Biochemist: The target is an ACT domain-containing protein from Phenylobacterium, possibly just one domain of it: MAESAPSPRRTFLLETAPEADALLRVLAPFAALGARILALEAREAQGRTSIRIEAEGVGGEAGDHLAERLRRLPFVMQVGVVWRLEAAT

The starting binder is a nanobody, numbered sequentially along its chain: QVQLQESGGGLVQAGGSLRLSCAASEHLSSRYALGWFRQAPGKEREFVAAISWNGRITYYADSVKGRFTISRDNAKRTQYLQMSSLKPEDTAVYYCAAGNNDYWVAFEEEYDYWGQGTQVTVSS

In silico complex, binder last:
Amino acid sequence: MAESAPSPRRTFLLETAPEADALLRVLAPFAALGARILALEAREAQGRTSIRIEAEGVGGEAGDHLAERLRRLPFVMQVGVVWRLEAAT
Amino acid sequence: QVQLQESGGGLVQAGGSLRLSCAASEHLSSRYALGWFRQAPGKEREFVAAISWNGRITYYADSVKGRFTISRDNAKRTQYLQMSSLKPEDTAVYYCAAGNNDYWVAFEEEYDYWGQGTQVTVSS
């Protein structure tokens, strides 16, 4: 398959309470939906865990539904879903 | 102290275009990301778009991707939101914002400075 055009992806931005298993519990809904995770970063600072996930297979309604599942997790404080674009250079 | 001022709002027909501008009163730190949020009547304020401090990465909400373009001109201390293919659901007060964080751009609390807002009304 020729990959001359960028694949669509969505970026999920989360802030959570600093629980030891926060990353695993956040990833579970992605796996349940069969989403392909392309990039993952997590940081812990100042009493919060910040998690950034880039994923394919979660367009439109599926992505909105996933975001709502993540917001319902008791340790999750915020969820943002955005499209990230890099400049062509 | 930095002050942000939006301009360019107004009334436009569906399918039309507008360009919003946001000027800063003085130089922001080199690491400040710039963003746009909007609030429609009866709704919570929502993320629209953001641009990294060096202009290399842009972020868009799903509802505006492909229709809106954010850009910045650091020499003029100004950022822009070019809005195209406007729909009545884009009607809102648009706020520009600046924050010392170009990673967690969709979170309002990551922005230190906010403008007063400019009204955009899209009629059918």
């Amino acid at each position: 398959m020729a990959e001359s055009a960028p694949s669509p992806r969505r970026t999920f931005l989360l802030e959570t309470a600093p629980e030891a298993d926060a990353l695993l519990r956040v990833l579970a809904p992605f796996a349940a939906l069969g989403a392909r995770i392309l990039a993952l970063e997590a940081r812990e600072a100042q009493g919060r865990t910040s998690i950034r996930i880039e994923a394919e297979g979660v367009g439109g309604e599926a992505g909105d539904h996933l975001a709502e599942r993540l917001r319902r997790l008791p340790f999750v404080m915020q969820v943002g879903v955005v499209w990230r674009l890099e400049a062509a250079t | 102290q930095v002050q942000l001022q939006e301009s360019g709002g107004g009334l436009v027909q569906a399918g039309g275009s507008l360009r919003l501008s946001c000027a800063a009163s003085e130089h922001l730190s080199s690491r400040y990301a710039l963003g746009w949020f909007r609030q429609a009547p009866g709704k919570e304020r929502e993320f629209v778009a953001a641009i990294s401090w060096n202009g290399r990465i842009t972020y868009y909400a799903d509802s505006v991707k492909g229709r809106f373009t954010i850009s910045r001109d650091n020499a003029k201390r100004t950022q822009y939101l070019q809005m195209s293919s406007l729909k009545p659901e884009d009607t809102a007060v648009y706020y520009c914002a600046a924050g010392n964080n170009d990673y967690w751009v969709a979170f309002e609390e990551e922005y230190d400075y906010w403008g007063q807002g400019t009204q955009v009304t899209v009629s059918s």

Where do they meet?

Structural biologist: Mostly on the target's strands. The binder's CDR2 and neighboring framework lie along target V82 to A87, making backbone hydrogen bonds, while CDR3 covers target L13 to E15, E41, S50 to R52 and Q78. Every structure and outcome here is a prediction, with no measured affinity behind it.

Biochemist: What does A106→S/F107→Y do in CDR3?

Structural biologist: It is expected to hurt, so the starting design stays. Binder A106 grazes target L13, G80 and V82, and F107 rests on target L13, L14, E15 and Q78. Adding hydroxyls may suit this partly greasy patch poorly, but the variant has no reliable pose to confirm that.

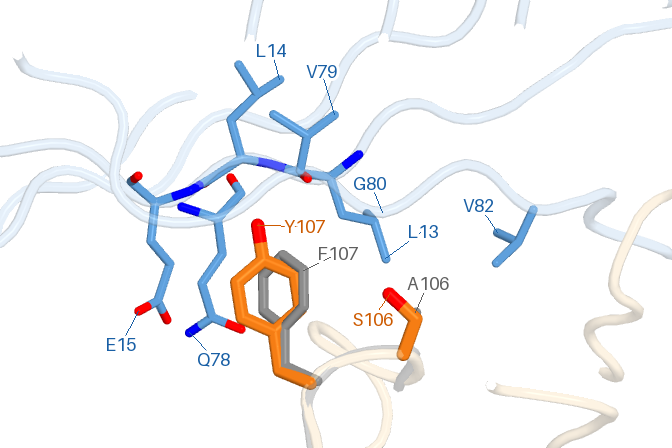
A106→S/F107→Y overlaid on the earlier pose near target L13, E15 and V82, with old side chains gray, new ones orange and target residues blue. Here and below, any dashes link polar atoms that lie close in one sampled model; only those that persist from model to model count as bonds in the text.

Biochemist: And Y59→D/Y103→D?

Structural biologist: That pair is predicted to be damaging. Y59 in CDR2 hydrogen-bonds to target R52 and lies against V82 and R84; Y103 in CDR3 engages target E41 and R52. The variant's placement is uncertain, but aspartates would give up both rings and bring negative charge near E41.

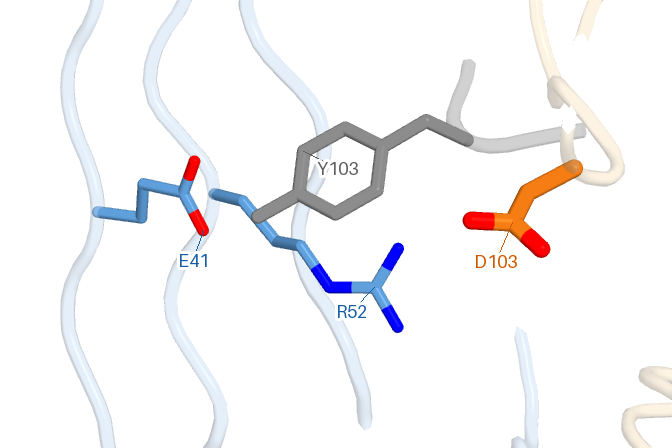
Y103→D overlaid on the earlier pose, with target E41 and R52.

Biochemist: How about T58→I/W104→Y?

Structural biologist: It is predicted to be tolerated, without gain, and is not kept. In CDR2, isoleucine preserves the backbone bond to target L85 and adds contact with A87. In CDR3, tyrosine trades tryptophan's contact with target L13 for R43 and a hydrogen bond to the S50 backbone. Binder Y59 and Y103 lose hydrogen bonds to target R52, perhaps offsetting the additions.

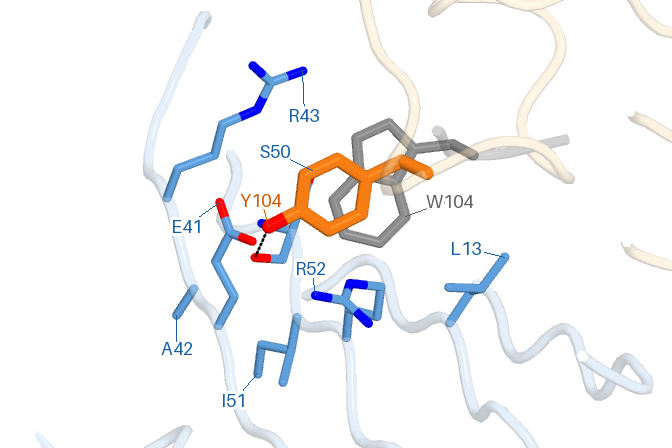
W104→Y with target L13, R43, S50 and R52.

Biochemist: What about R31→S/Y103→W?

Structural biologist: No real change is expected. Position 31, in CDR1, has no lasting target contact either way. Tryptophan at 103 leans on target E41 and R43 but lacks tyrosine's hydrogen bonds, apparently an even exchange.

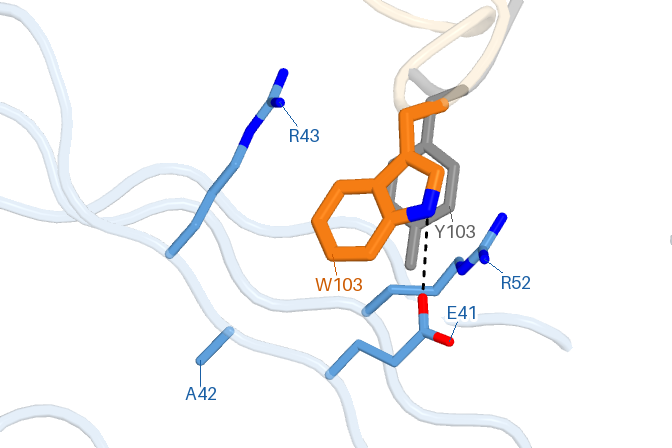
Y103→W with target E41, R43 and R52.

Biochemist: Next, I57→L/T58→E in CDR2?

Structural biologist: Those mutations are expected to hurt. Binder I57 sits against target R84, and T58 pairs with the L85 backbone. No dependable pose emerges. Both replacements lose the beta-branching that favors strands, and glutamate adds charge near target E86, though either explanation is a guess.

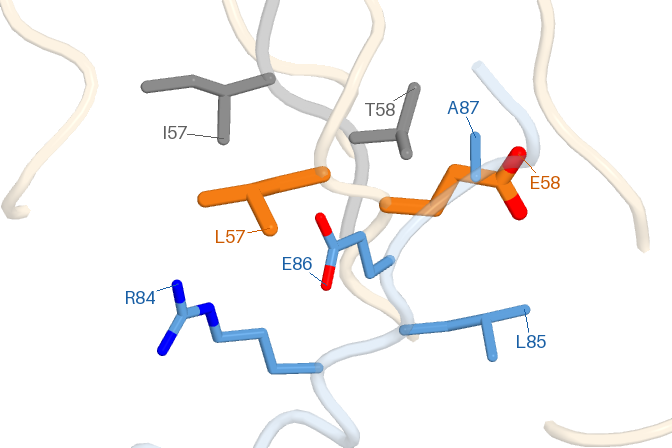
I57→L/T58→E beside target R84 to A87.

Biochemist: And I57→Y/T58→V at the same positions?

Structural biologist: This trial is predicted to be tolerated, leaving the starting design in place. Tyrosine covers target E86 as well as R84, and valine keeps the backbone bond to L85 while nestling against that residue. The added contact brings no evident benefit.

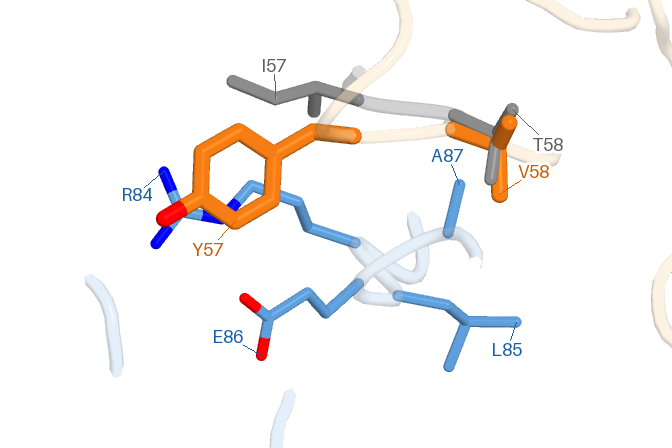
I57→Y/T58→V beside target R84 to A87.

Biochemist: What comes of Y59→K/V105→L?

Structural biologist: The combination is predicted to be damaging. Lysine would replace the Y59 ring with a positive charge between target R52 and R84, which could repel it. V105, in CDR3, only brushes target L13. With no trustworthy pose, I cannot separate their effects.

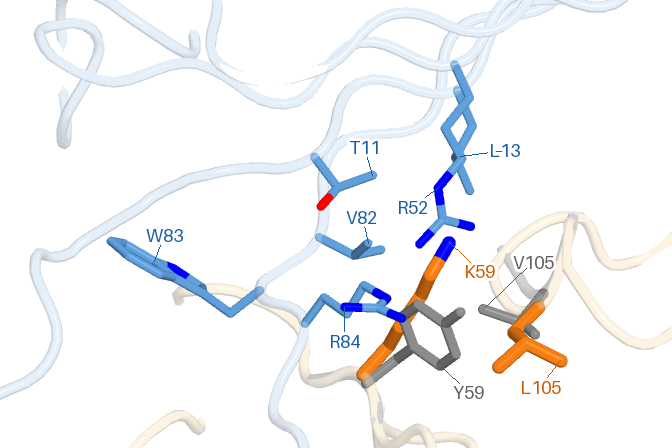
Y59→K/V105→L overlaid on the earlier pose, near target L13, R52 and R84.

Biochemist: How does A106→G/F107→M fare?

Structural biologist: It is expected to hurt. The model cannot place this variant with confidence. Methionine lacks the flat face that F107 presents to target L13 through E15, and glycine may loosen the loop beside it.

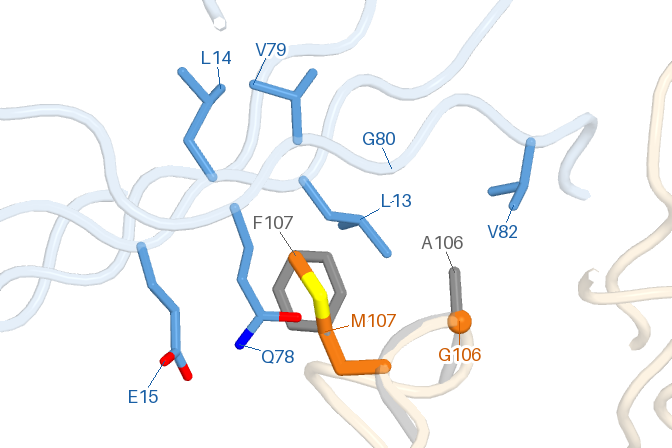
A106→G/F107→M overlaid on the earlier pose, near target L13, E15 and Q78.

Biochemist: And Y59→I/E110→L?

Structural biologist: The prediction is that it is damaging, again without a settled pose. Leucine removes a CDR3 negative charge close to target E15, which ought to be welcome. Isoleucine, however, cannot reproduce the ring or hydrogen bond of Y59, so I suspect that mutation.

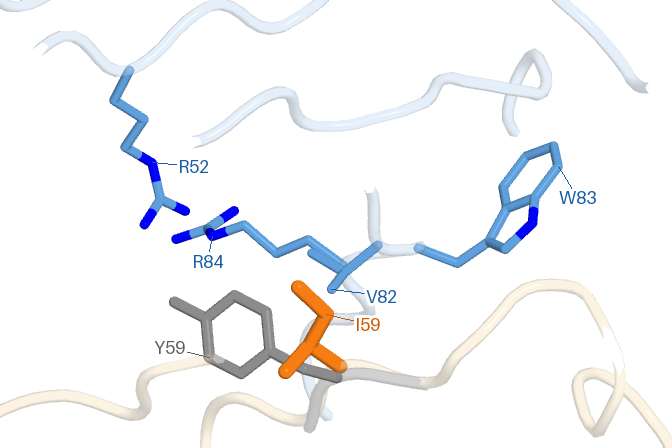
Y59→I overlaid on the earlier pose, with target R52, V82 and R84.

Biochemist: What does W104→G do alone?

Structural biologist: It is expected to help greatly, and becomes the best design so far. Tryptophan lies across target L13, S50, I51 and R52, whereas glycine merely skims E15. Around it, binder N101 gains a hydrogen bond to target E15, Y103 reaches target R43, and Y59 moves its hydrogen bond from target R52 to R84. Binder E109 also stops crowding the like charge of target E15. I infer that a bulky ring here keeps the loop from settling, despite its own contacts.

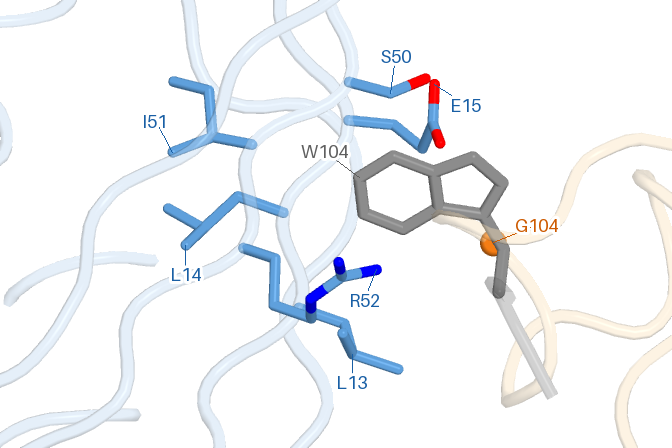
W104→G with target L13, E15, S50 and R52.

Biochemist: Building on that, T58→M/E110→M?

Structural biologist: This pair is predicted to be advantageous and is carried forward. M58 holds the backbone bond to target L85 and adds contact with A87. M110 gives up a salt bridge to target R48, but now lies against E15, where glutamate faced a like charge. Binder Y103 shifts its hydrogen bond from target E41 to R43, and N101 loses its bond to target E15. Relieved repulsion is plausible, but neither mutation is tested alone.

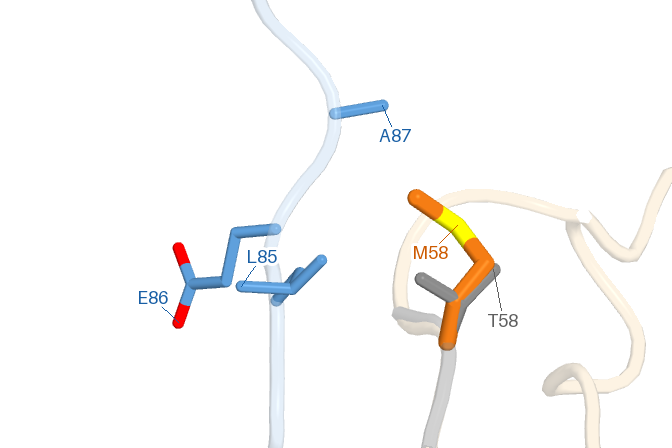
T58→M with target L85, E86 and A87.

Biochemist: What about Y59→L/E109→L?

Structural biologist: Against the best design so far, it is expected to hurt badly. Y59 stacks on and hydrogen-bonds to target R84, while E109 in CDR3 hydrogen-bonds to target Q78. Leucine side chains can make neither bond, and no credible pose results.

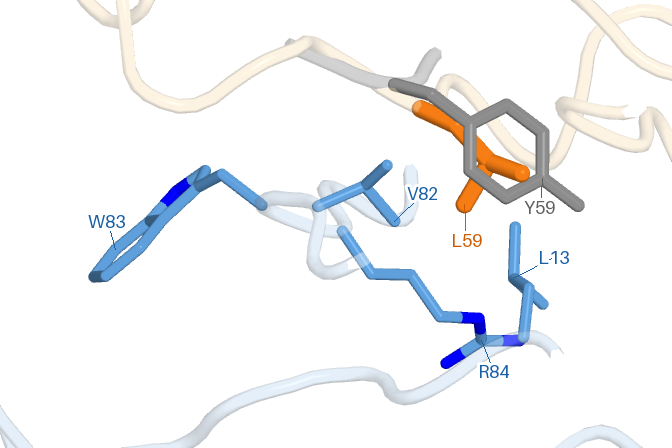
Y59→L with target L13, V82, W83 and R84.

Biochemist: And Y59→W/F107→L?

Structural biologist: Those are predicted to be severely damaging, and the binding mode is unresolved. Tryptophan may be the wrong shape to replace tyrosine at target R84. Leucine probably covers less than F107, which now spans target L13 to E15 and Q78 to G80.

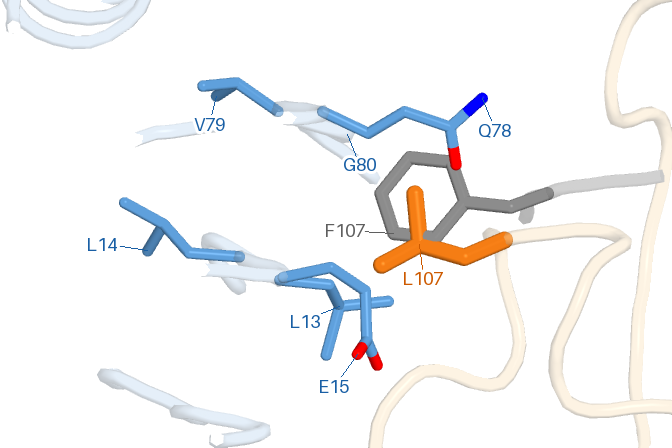
F107→L with target L13 to E15 and Q78 to G80.

Biochemist: How about M58→V/E109→L?

Structural biologist: It is predicted to be tolerated, but offers no advance and is set aside. Valine retains the backbone bond and touches target L85 and A87. L109 loses the hydrogen bond to target Q78, keeping only faint contact there and with R48. That bond seems dispensable, which points to Y59→L as the problem in the earlier pairing.

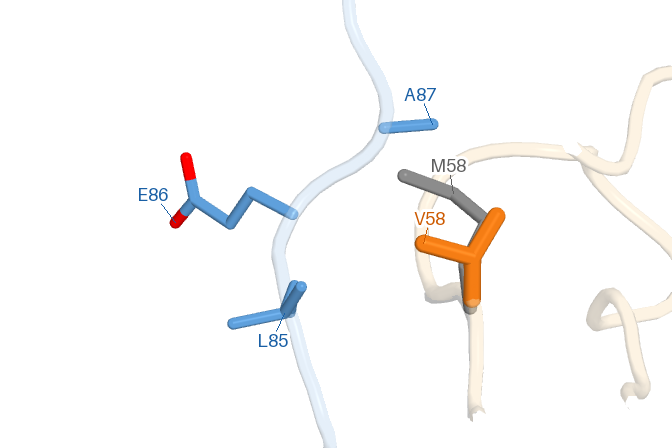
M58→V with target L85, E86 and A87.

Biochemist: What happens with Y59→T by itself?

Structural biologist: This mutation is expected to hurt a great deal. Threonine touches target V82 but loses both the packing and the hydrogen bond with R84. Binder Y103 also loses its bond to target R43. The trial isolates position 59 and suggests that a hydroxyl is not enough without tyrosine's ring and reach.

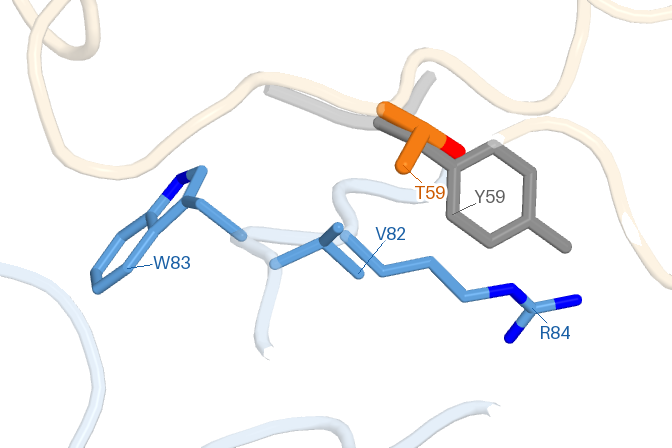
Y59→T with target V82, W83 and R84.

Biochemist: And D102→Q/Y103→L in CDR3?

Structural biologist: Together they are expected to help, giving a new best design so far. Neither residue at 102 holds a steady target contact. Leucine at 103 drops the hydrogen bond to target R43 but fits against E41, A42, R43 and S50. Binder N101 gains a bond to target S50, and M110 meets target R48. A compact hydrophobe may seat the loop better, though removing the charge at 102 could contribute.

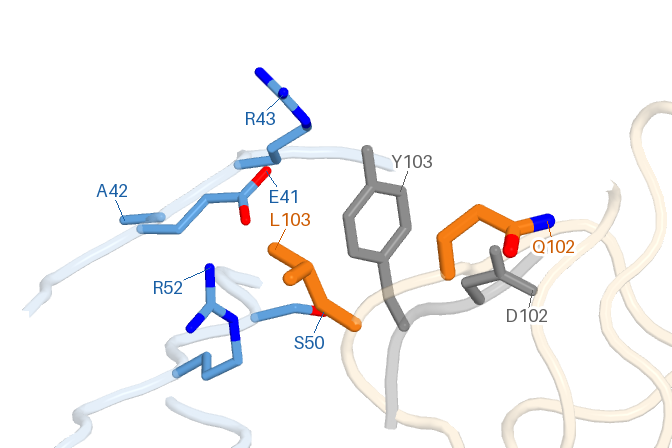
D102→Q/Y103→L with target E41, A42, R43 and S50.

Biochemist: What of F107→Y/E109→D?

Structural biologist: It is predicted to be damaging and is not kept. Tyrosine hydrogen-bonds to the backbone of target L13 and G80, but loses phenylalanine's packing on L14, V79 and G80. Aspartate exchanges the bond to target Q78 for a salt bridge with R48. The new polar contacts may not repay the lost packing and the cost of shedding water.

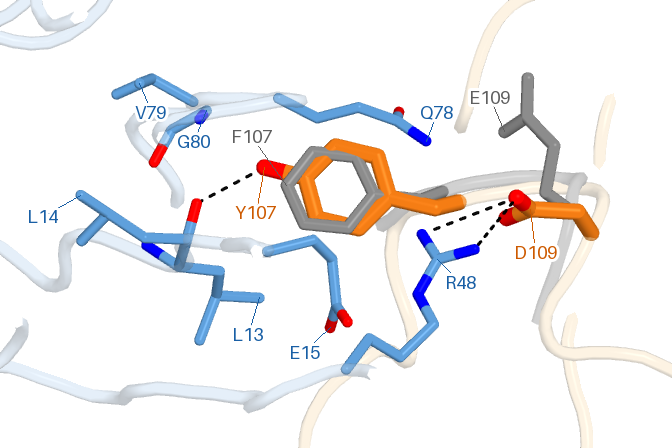
F107→Y/E109→D with target L13, L14, R48, Q78 and G80.

Biochemist: And L103→N/A106→W?

Structural biologist: That trial is expected to hurt severely, and yields no convincing pose. Asparagine makes polar the side chain lying on target E41 to R43. Tryptophan may not fit where alanine lightly touches target L13 and V82. Either could be responsible.

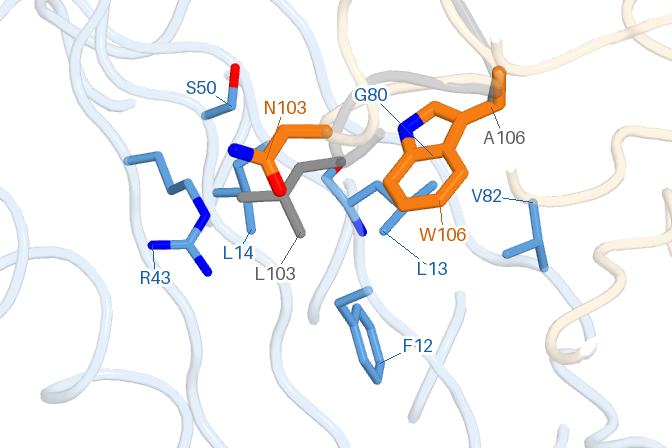
L103→N/A106→W overlaid on the earlier pose, near target L13, R43, S50 and V82.

Biochemist: How does N101→D/G104→T fare in CDR3?

Structural biologist: It is predicted to be tolerated, with no net improvement. D101 swaps the hydrogen bond to target S50 for a salt bridge with R43, but sits near the like charge of E15. T104 hydrogen-bonds to target E15 and touches S50. Gains and costs seem to cancel, though there appears to be room for a small side chain at 104.

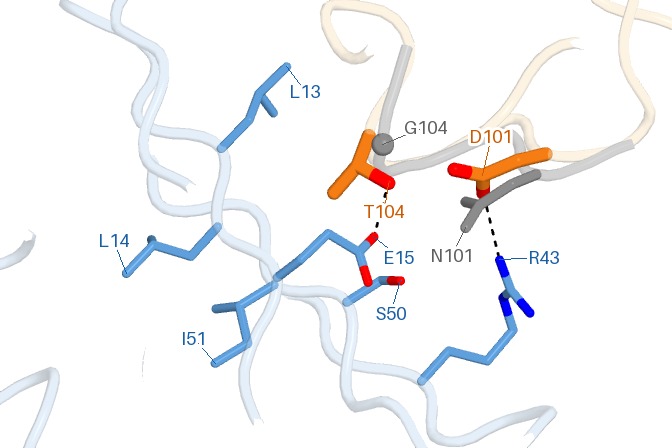
N101→D/G104→T with target E15, R43 and S50.

Biochemist: Which design comes out best overall?

Structural biologist: The one carrying T58→M/D102→Q/Y103→L/W104→G/E110→M, which has a confidently modelled interface and is predicted to bind far better than the start: QVQLQESGGGLVQAGGSLRLSCAASEHLSSRYALGWFRQAPGKEREFVAAISWNGRIMYYADSVKGRFTISRDNAKRTQYLQMSSLKPEDTAVYYCAAGNNQLGVAFEEMYDYWGQGTQVTVSS

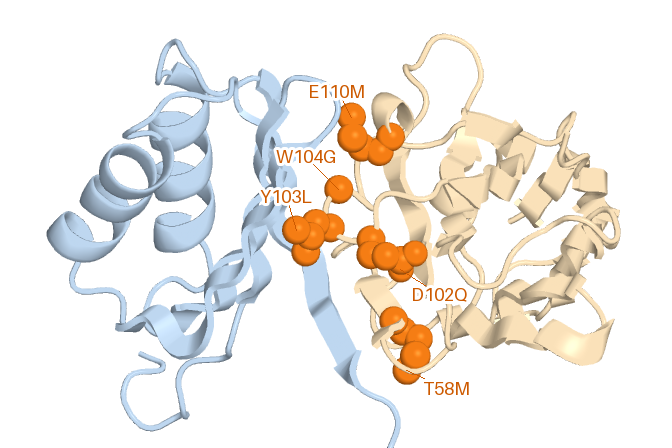
The final complex, with the target pale blue, the binder pale orange and side chains that differ from the start as orange spheres.

Biochemist: So what does this target want from a binder?

Structural biologist: The predictions favor backbone pairing of binder positions 56, 58 and 60 with target A87, L85 and W83, supported by framework F47, D62 and K65. Position 58 accepts methionine, valine, isoleucine or threonine. The clearest side-chain preference is tyrosine at 59, against target R84: every variant replacing it fares worse. The same holds for phenylalanine at 107, over target L13 to E15 and Q78 to G80, and alanine at 106, although those are only changed alongside other mutations.

Elsewhere in CDR3, the predictions favor glycine at 104, where dropping tryptophan gives the largest expected gain, with threonine seemingly acceptable. Leucine at 103 and uncharged methionine at 110 each belong to a favorable pair, while 109 looks more forgiving. They argue against a bulky ring at 104 and, more tentatively, against small polar residues at 103, glutamate at 58, and negative charge beside target E15.